A nanobody against a bacterial TIGR02444 family protein

The binder covers a mostly helical surface of the target, a bacterial TIGR02444 family protein, where leucine and isoleucine side chains lie among many charged ones. All structures and binding outcomes here come from computer prediction, not measurement.

Target sequence: MVTVQLPDFALRVHREDGVEQACVLLQDRFGLDVNLMLFAARVGVAGQLTTDTLAVASERVARWHSEIVRPLRAVRRRLKSGPPPAPSPATTELREQLKAVEIRAELIELDELDALVPDSEPVGGDTVARVAEALTMVVRAQSDRPLTSDEDAALATIAAAAAGVGNT

Starting nanobody: QVQLVESGGGLVQPGGSLRLSCVDSRSFLGGAETNWYRQAPGKERELVAALTISGITFYADSVKGRFTISRDNAKNTVYLQMRDLKPEDTAVYYCNLLYLVSDDGSPWGQGTQVTVSS

Modelled complex:
């Protein structure tokens, strides 16, 4: 198995059909950091995610995500259609500059998480199921309630995409 | 919106060299996967080279050893250095940039024509 660094993995998984929508659903319902979910999936591709590994990763990035990444994303998204004077040529320029800053902030978070990915171990069995278990651990850190069928489907979509990207 | 400008194409003799450039002046290329495609008349667009965010490269077998993809983050520019050019390399070459954050997918530019003739 070729080792895939987290920023490359994240880009490729997020581009797979249905993954963006699945991530949005889980983020909205559980307040999840999508980068932390992609980290969990990356670990699950090449090994077994532990609660200790997840806890360390979450603590490393939680404030960066909530205080830097989310606010940047929110402003970028708001500037697409308003408030006045947006949209205009000048505010479109501002929005593009902000997008570049947001990309840097995302990469900083992904690099922090990448440093915490454990060494790969030979694993057999069902990679999709192992990744789904890792993603469920992230959800369970936020909620004990039973998952609905669309939440289960969202986890399955991300797990299948992650397993496919990890197979390369 | 995003302004991709490909340049550096032209007419060249077999065995010659060209360097293609792709510029996106408003972005951070360190957060993008960068790709070069080509399309010859009557053929499908094919991936010839890619450079990932983490610096891993891919080359199609037909260009391996002759083409080199690189980027210069200070100039916010992606390059495709083409050496030992052959008539079968004749095509329109397209740059494609995939960013960690994108609202508008992966639009294609107009491309740059490379013509290799004896």
């Amino acid at each position: 198995m070729v080792t895939v660094q987290l920023p490359d993995f994240a880009l490729r998984v997020h581009r797979e059909d249905g993954v963006e929508q699945a991530c949005v659903l889980l983020q909205d319902r559980f307040g999840l950091d999508v980068n932390l979910m992609l980290f969990a999936a990356r670990v699950g591709v090449a090994g077994q995610l532990t609660t200790d590994t997840l806890a360390v990763a979450s603590e490393r990035v939680a404030r960066w995500h909530s205080e830097i990444v989310r606010p940047l994303r929110a402003v970028r998204r708001r500037l697409k259609s308003g408030p006045p004077p947006a949209p205009s040529p000048a505010t479109t320029e501002l929005r593009e500059q902000l997008k570049a800053v947001e990309i840097r902030a995302e990469l900083i978070e992904l690099d922090e998480l990448d440093a915490l990915v454990p060494d790969s171990e030979p694993v057999g069995g069902d990679t999709v199921a192992r990744v789904a278990e890792a993603l469920t651990m992230v959800v369970r850190a936020q909620s004990d309630r039973p998952l609905t069928s669309d939440e289960d489907a969202a986890l399955a979509t991300i797990a299948a995409a992650a397993a496919g990207v990890g197979n390369t | 919106q995003v302004q991709l400008v490909e340049s550096g194409g032209g007419l060249v003799q077999p065995g010659g060299s060209l360097r293609l450039s792709c510029v996106d002046s408003r972005s951070f290329l360190g957060g993008a996967e960068t790709n070069w495609y080509r399309q010859a008349p009557g053929k499908e667009r094919e991936l010839v080279a890619a450079l990932t965010i983490s610096g891993i490269t891919f080359y199609a077998d037909s260009v391996k050893g002759r083409f080199t993809i690189s980027r210069d983050n200070a100039k916010n520019t992606v390059y495709l250095q083409m050496r030992d050019l052959k008539p079968e390399d004749t095509a329109v070459y397209y740059c494609n940039l995939l960013y960690l954050v994108s609202d508008d997918g992966s639009p294609w530019g107009q491309g740059t024509q490379v013509t290799v003739s004896s």

Residues are numbered sequentially along each chain, not by an antibody scheme. Each trial makes one substitution in the parent sequence, the best binder so far. Contact partners are the target's residues, and CDR1 to CDR3 are the binder's recognition loops.

1. Does leucine in place of Val101, in CDR3, improve predicted binding? Result: No; it is neither better nor worse. Valine rests against the target's Arg76, Lys99, Glu102 and Ile103, whereas the longer leucine meets His14 and Glu106. The binder gains some packing elsewhere but its Asp103 loses a salt bridge to Arg95, so the changes may cancel. Valine stays.

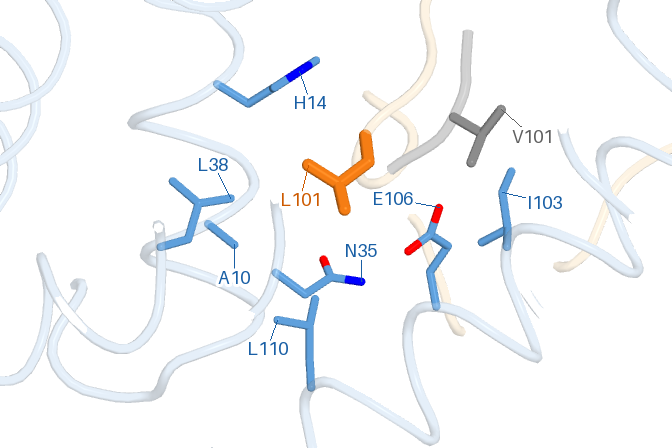
Leucine in place of Val101 near the target's His14, Ile103 and Glu106, with the old side chain gray, the new one orange and target residues blue. Dashes in these pictures mark polar contacts in a single prediction; the description keeps to bonds found in a majority of the models.

2. What does isoleucine in place of Gly31, in CDR1, do to predicted affinity? Result: It leaves it about unchanged. Glycine only grazes the target's Ile103, while isoleucine lies against Ala100, Ile103, Arg104 and Leu107. Meanwhile the binder's Arg26 swaps Glu93 for Glu96 and nears the like-charged Lys99, perhaps offsetting the added packing. The parent sequence stands.

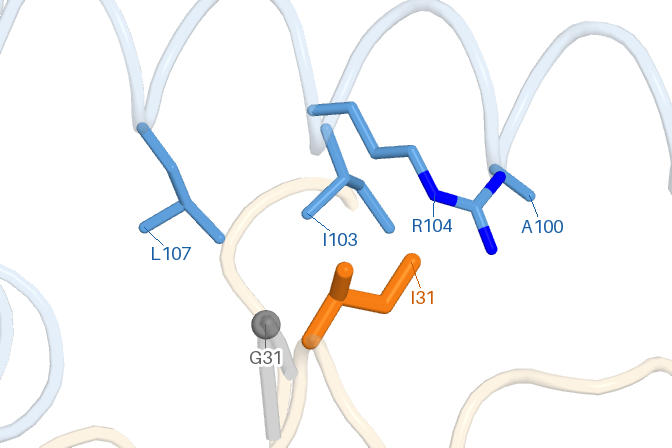
Isoleucine in place of Gly31, with the target's Ala100, Ile103, Arg104 and Leu107.

3. Would alanine in place of Gly31 bind less well than the parent sequence? Result: Yes, far less well in the prediction. The methyl group hardly reaches the target's Ile103 and Leu107, while the binder's Phe28 loses Leu107 and its Val101 loses Arg76 and Lys99. Alanine may disturb the loop without supplying isoleucine's packing in return. Glycine stays.

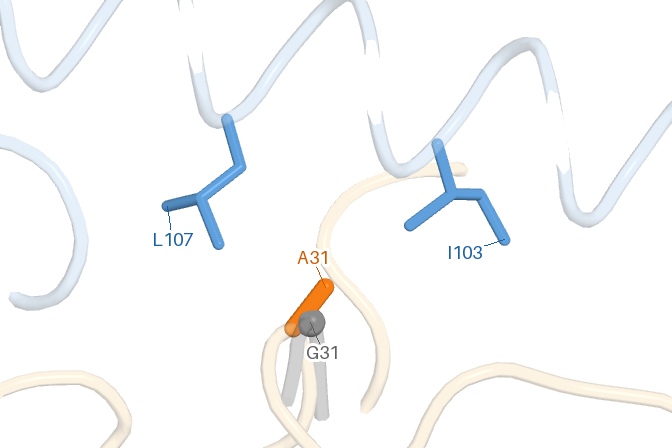
Alanine in place of Gly31, with the target's Ile103 and Leu107.

4. Is lysine in place of Arg26, in CDR1, favourable or unfavourable for predicted binding? Result: Neither; it looks neutral. Lysine keeps the salt bridge to the target's Glu93 but gives up arginine's packing against Glu93 and Glu96, which suggests that this packing adds little. Arginine is retained.

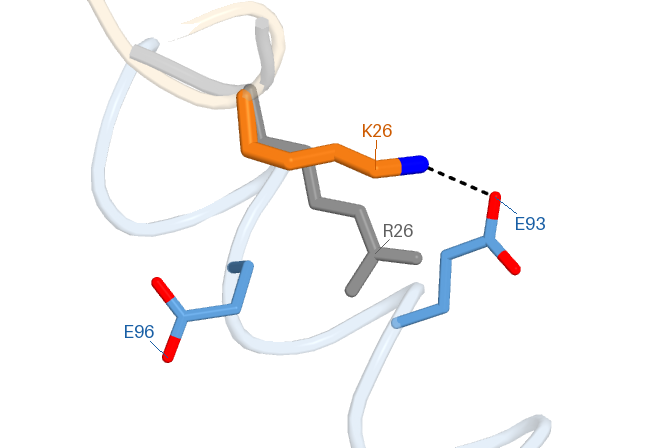
Lysine in place of Arg26, with the target's Glu93 and Glu96.

5. Would one anticipate weaker binding with leucine in place of Glu33, in CDR1? Result: No; better binding is predicted. Glutamate's salt bridge to the target's Arg12 gives way to packing against Leu11, Arg12 and Arg15, whose carbon stems plausibly suit a nonpolar partner. The binder also shifts: its Asn35 hydrogen-bonds to Arg15, Phe58 meets Arg12 and Phe28 meets Ile103, though contacts with Gln5 and Pro7 are lost. Leu33 enters the parent sequence.

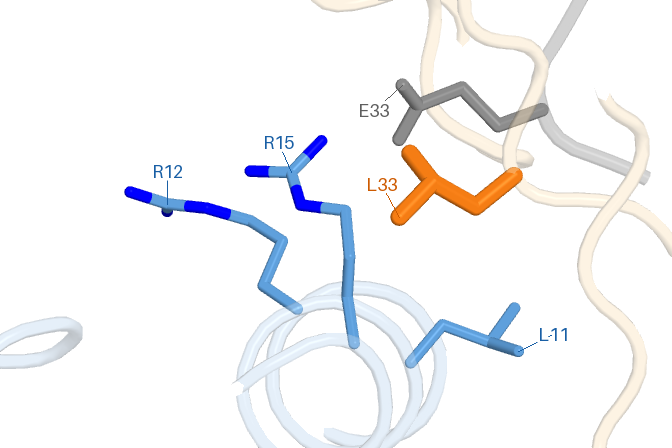
Leucine in place of Glu33, with the target's Leu11, Arg12 and Arg15.

6. Is glutamate in place of Asp104, in CDR3, a predicted improvement? Result: No; binding is much the same. Both acids form salt bridges with the target's Arg76, Arg95 and Lys99. Glutamate avoids the like-charged Glu96, but the binder's Val101 and Ser102 lose some packing. These flexible basic partners seem to accept either length. Aspartate stays.

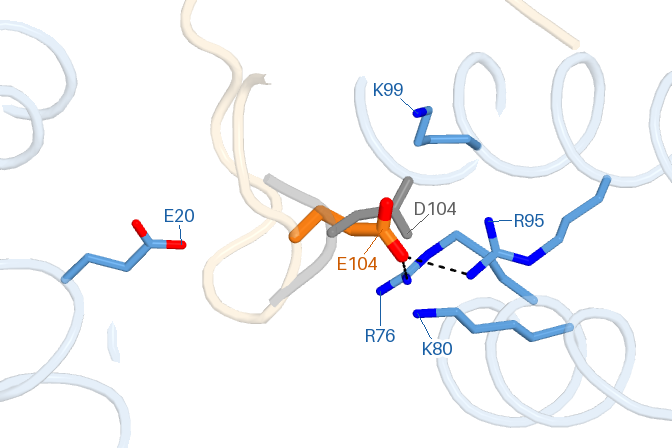
Glutamate in place of Asp104, with the target's Arg76, Arg95 and Lys99.

7. How does glycine in place of Leu98, in CDR3, affect predicted affinity? Result: It lowers it sharply. Leucine sits against the target's His14 and Arg15; with glycine, the model cannot place the binder reliably. Removing the side chain probably leaves a gap and loosens the loop. The substitution is dropped.

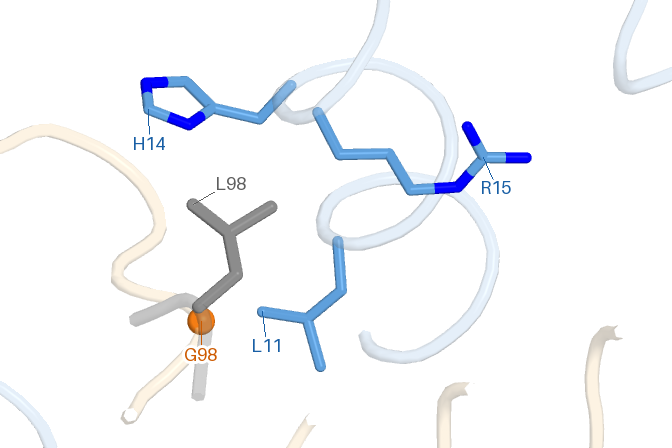
Glycine in place of Leu98, with the target's Leu11, His14 and Arg15.

8. Would glutamate in place of Leu100, in CDR3, bind less well than the parent sequence? Result: Yes, the prediction is much worse. Leucine covers the target's Ala10, Leu11 and Leu110, and the glutamate variant yields no trustworthy arrangement. Burying a charge against this nonpolar patch is likely to be costly. Leucine stays.

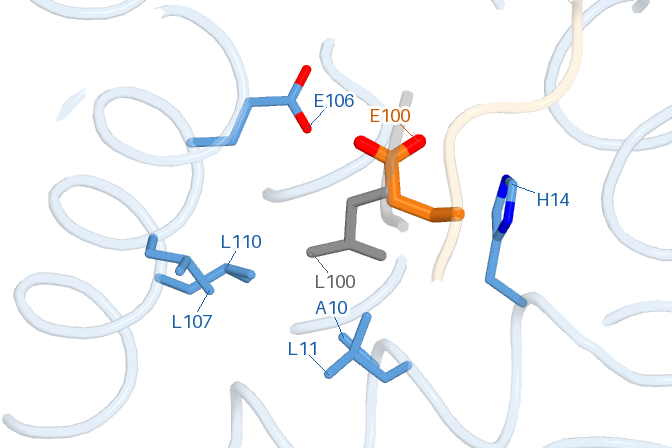
Glutamate in place of Leu100, with the target's Ala10, Leu11 and Leu110.

9. Is glycine in place of Leu100 favourable or unfavourable? Result: Strongly unfavourable for predicted binding. Again the binder's placement is uncertain. Glycine brings no charge, so the patch formed by the target's Ala10, Leu11 and Leu110 seems to need nonpolar bulk as well. The parent sequence is unchanged.

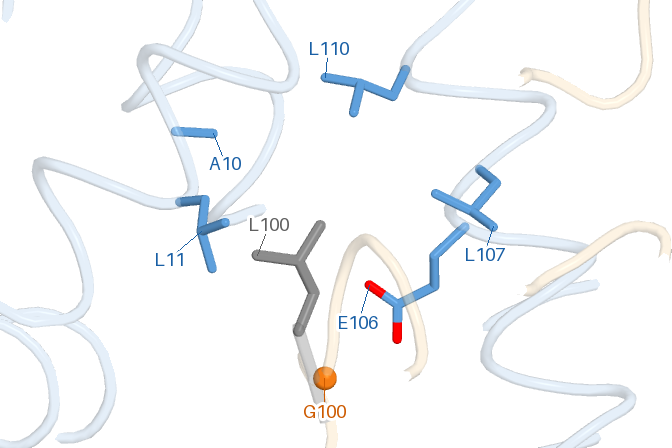
Glycine in place of Leu100, with the target's Ala10, Leu11 and Leu110.

10. Should one anticipate weaker binding with valine in place of Leu98? Result: No; the model anticipates better binding. Valine keeps the contact with the target's Arg15 and releases His14, while the binder's Ile53 regains Pro7. The contacts alone hardly explain the gain, but a compact branched side chain may fit more easily while still giving support that glycine cannot. Val98 is carried forward.

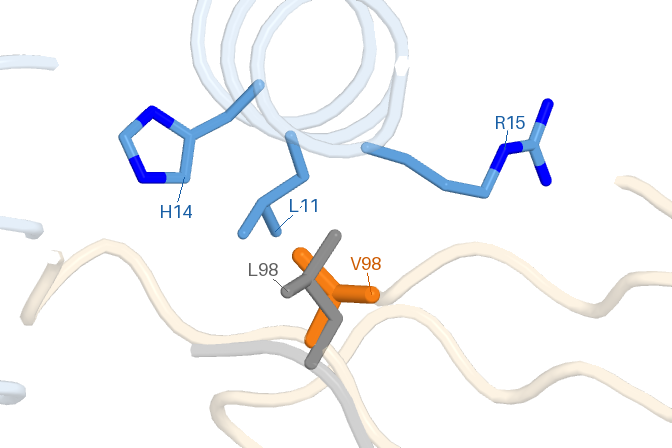
Valine in place of Leu98, with the target's Leu11, His14 and Arg15.

11. Does lysine in place of Leu100 improve predicted binding? Result: No, it is a large regression. Packing against the target's Ala10, Leu11 and Leu110 disappears, leaving a backbone hydrogen bond to His14, and the binder's Ser102 loses its own bond to His14. Neither sign of charge appears to replace leucine's nonpolar fit, and leucine stays.

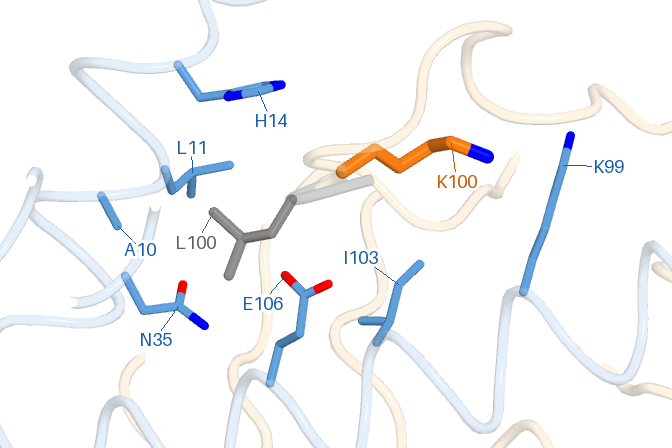
Lysine in place of Leu100, with the target's Ala10, Leu11 and His14.

12. What does serine in place of Tyr99, in CDR3, do to predicted affinity? Result: It lowers it greatly. Tyrosine leans on the target's Ile103, and with serine no dependable complex emerges. A small polar group presumably cannot cover that surface, though the ring may also brace the loop. Tyrosine is kept.

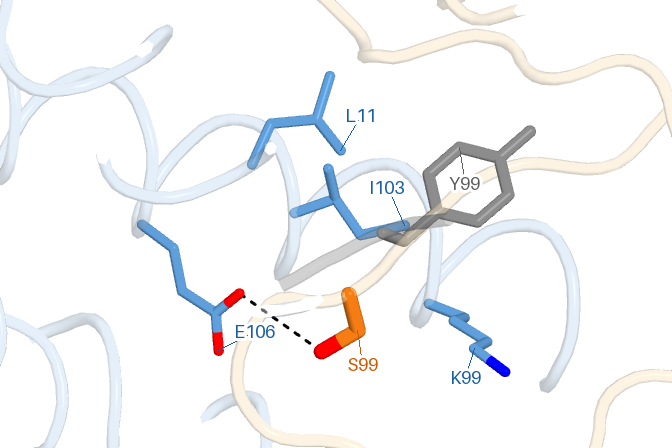
Serine in place of Tyr99, with the target's Lys99, Ile103 and Glu106.

13. Would glutamate in place of Leu33, restoring the starting residue, bind less well? Result: Yes, far less well by the model. Glutamate forms salt bridges with the target's Arg12 and Arg15, but leucine's packing is gone, as are the hydrogen bonds from the binder's Asn35 to Arg15 and Ser102 to His14. As in trial 5, nonpolar contact appears to outweigh charge pairing here. Leu33 remains.

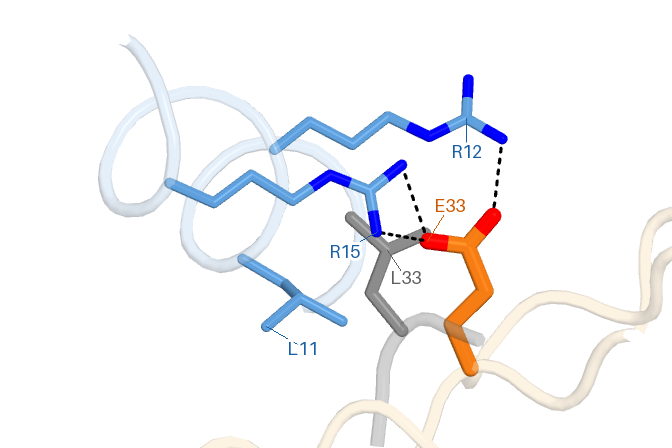
Glutamate in place of Leu33, with the target's Leu11, Arg12 and Arg15.

14. Is glutamate in place of Asp103, in CDR3, favourable or unfavourable? Result: Neither; it is predicted to be neutral. Salt bridges to the target's Arg76 and Arg77 persist. New hydrogen bonds reach Glu20 from this residue and the binder's Ser102, while its Asp104 stops packing against Lys99. Either acid seems adequate, and aspartate stays.

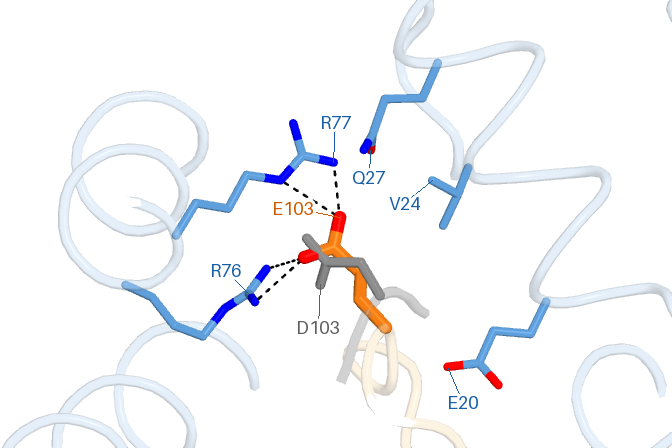
Glutamate in place of Asp103, with the target's Glu20, Arg76 and Arg77.

15. Would one anticipate weaker binding with phenylalanine in place of Ile53, in CDR2? Result: Yes, much weaker binding is predicted. The ring keeps isoleucine's contacts with the target's Pro7 and Leu11, adding Leu107 and a backbone hydrogen bond to Asp8. These contacts do not explain the decline; the rigid ring may simply fit poorly. Isoleucine stays.

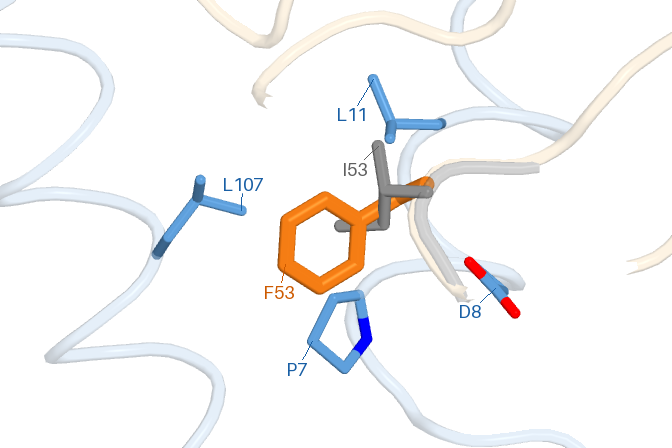
Phenylalanine in place of Ile53, with the target's Pro7, Asp8, Leu11 and Leu107.

16. Does isoleucine in place of Gly31 improve on the present parent sequence? Result: Yes, an improvement is predicted. Where glycine merely brushes the target's Leu11, Ile103 and Leu107, isoleucine packs against Ala100, Ile103, Arg104 and Leu107, and the binder's Ile53 trades Pro7 for Leu107. The same substitution is neutral in trial 2, so its benefit apparently depends on Leu33, Val98 or both. Ile31 is adopted.

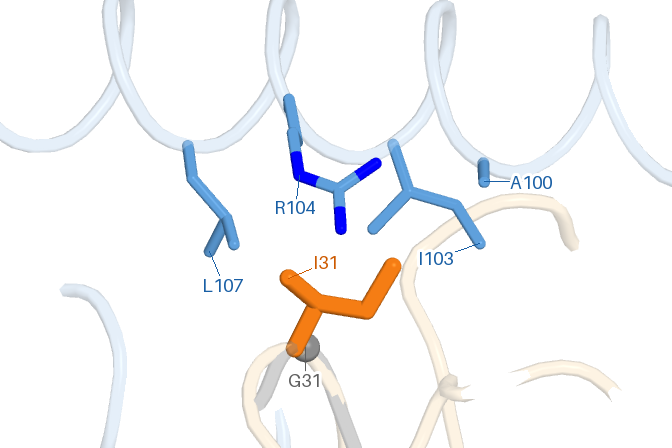
Isoleucine in place of Gly31, with the target's Ala100, Ile103, Arg104 and Leu107.

17. What does glutamate in place of Asp104 now do to predicted affinity? Result: It leaves it about the same. Glutamate adds a salt bridge with the target's Arg76 to those with Arg95 and Lys99, but stays near Glu96, and the binder's Val101 loses Arg76. The extra pairing brings no evident gain, so aspartate is retained.

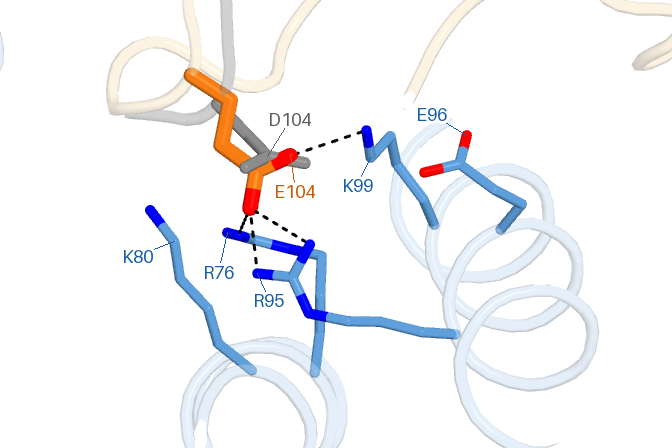
Glutamate in place of Asp104, with the target's Arg76, Arg95, Glu96 and Lys99.

18. Would methionine in place of Ala32, in CDR1, bind less well than the parent sequence? Result: Yes, markedly less well in the prediction. Alanine just skims the target's Leu11, whereas methionine reaches Ile103. The binder's Phe28 loses Ile103 and its Ile31 loses Ala100 and Leu107, suggesting that the long side chain crowds its neighbours. Alanine stays.

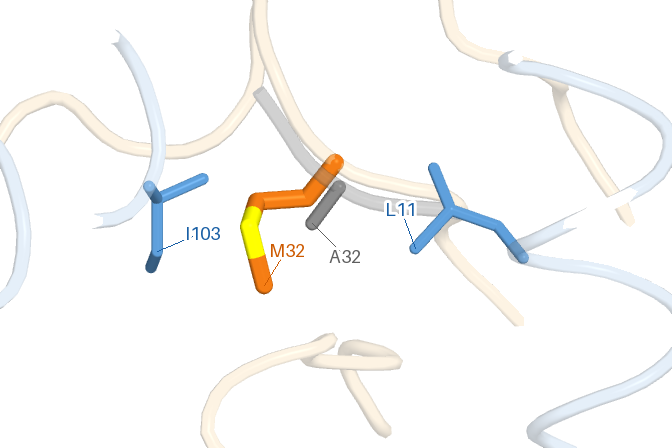
Methionine in place of Ala32, with the target's Leu11 and Ile103.

The best design overall carries Ile31, Leu33 and Val98. It is predicted to bind far better than the starting nanobody, with a confidently modelled interface.

Final nanobody: QVQLVESGGGLVQPGGSLRLSCVDSRSFLGIALTNWYRQAPGKERELVAALTISGITFYADSVKGRFTISRDNAKNTVYLQMRDLKPEDTAVYYCNLVYLVSDDGSPWGQGTQVTVSS

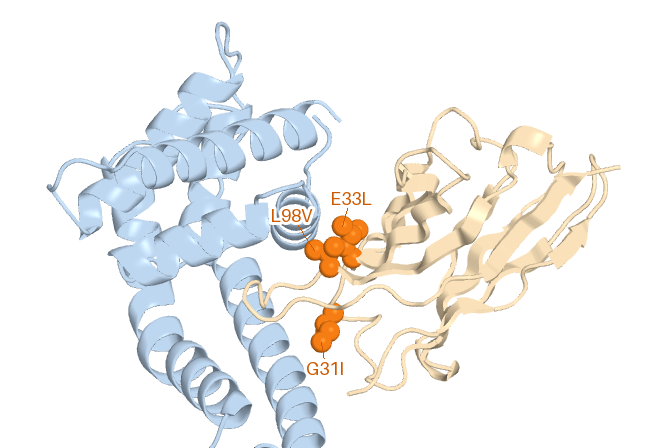
The whole final complex, with the target pale blue, the binder pale orange and side chains that differ from the start as orange spheres.

The predictions favour nonpolar side chains of suitable size over the target's Leu11, Ile103 and Leu107 and the stems of Arg12 and Arg15. On the binder, that means leucine at 33 and 100, valine at 98, tyrosine at 99, isoleucine at 53 and, once Leu33 and Val98 are present, isoleucine at 31.

Polar contacts complete the modelled interface. The binder's Thr52 and Ser54 hydrogen-bond to the target's Asp8, and its Asn35 to Arg15. Acids at binder positions 103 and 104 face the target's Arg76, Arg77, Arg95 and Lys99, with aspartate and glutamate serving about equally. Conservative substitutions at binder positions 26 and 101 also look neutral.

The predictions argue against glutamate at 33, either charge at 100, glycine at 98 or 100, serine at 99 and alanine at 31. They also disfavour the added bulk of methionine at 32 or phenylalanine at 53, even though both make new contacts.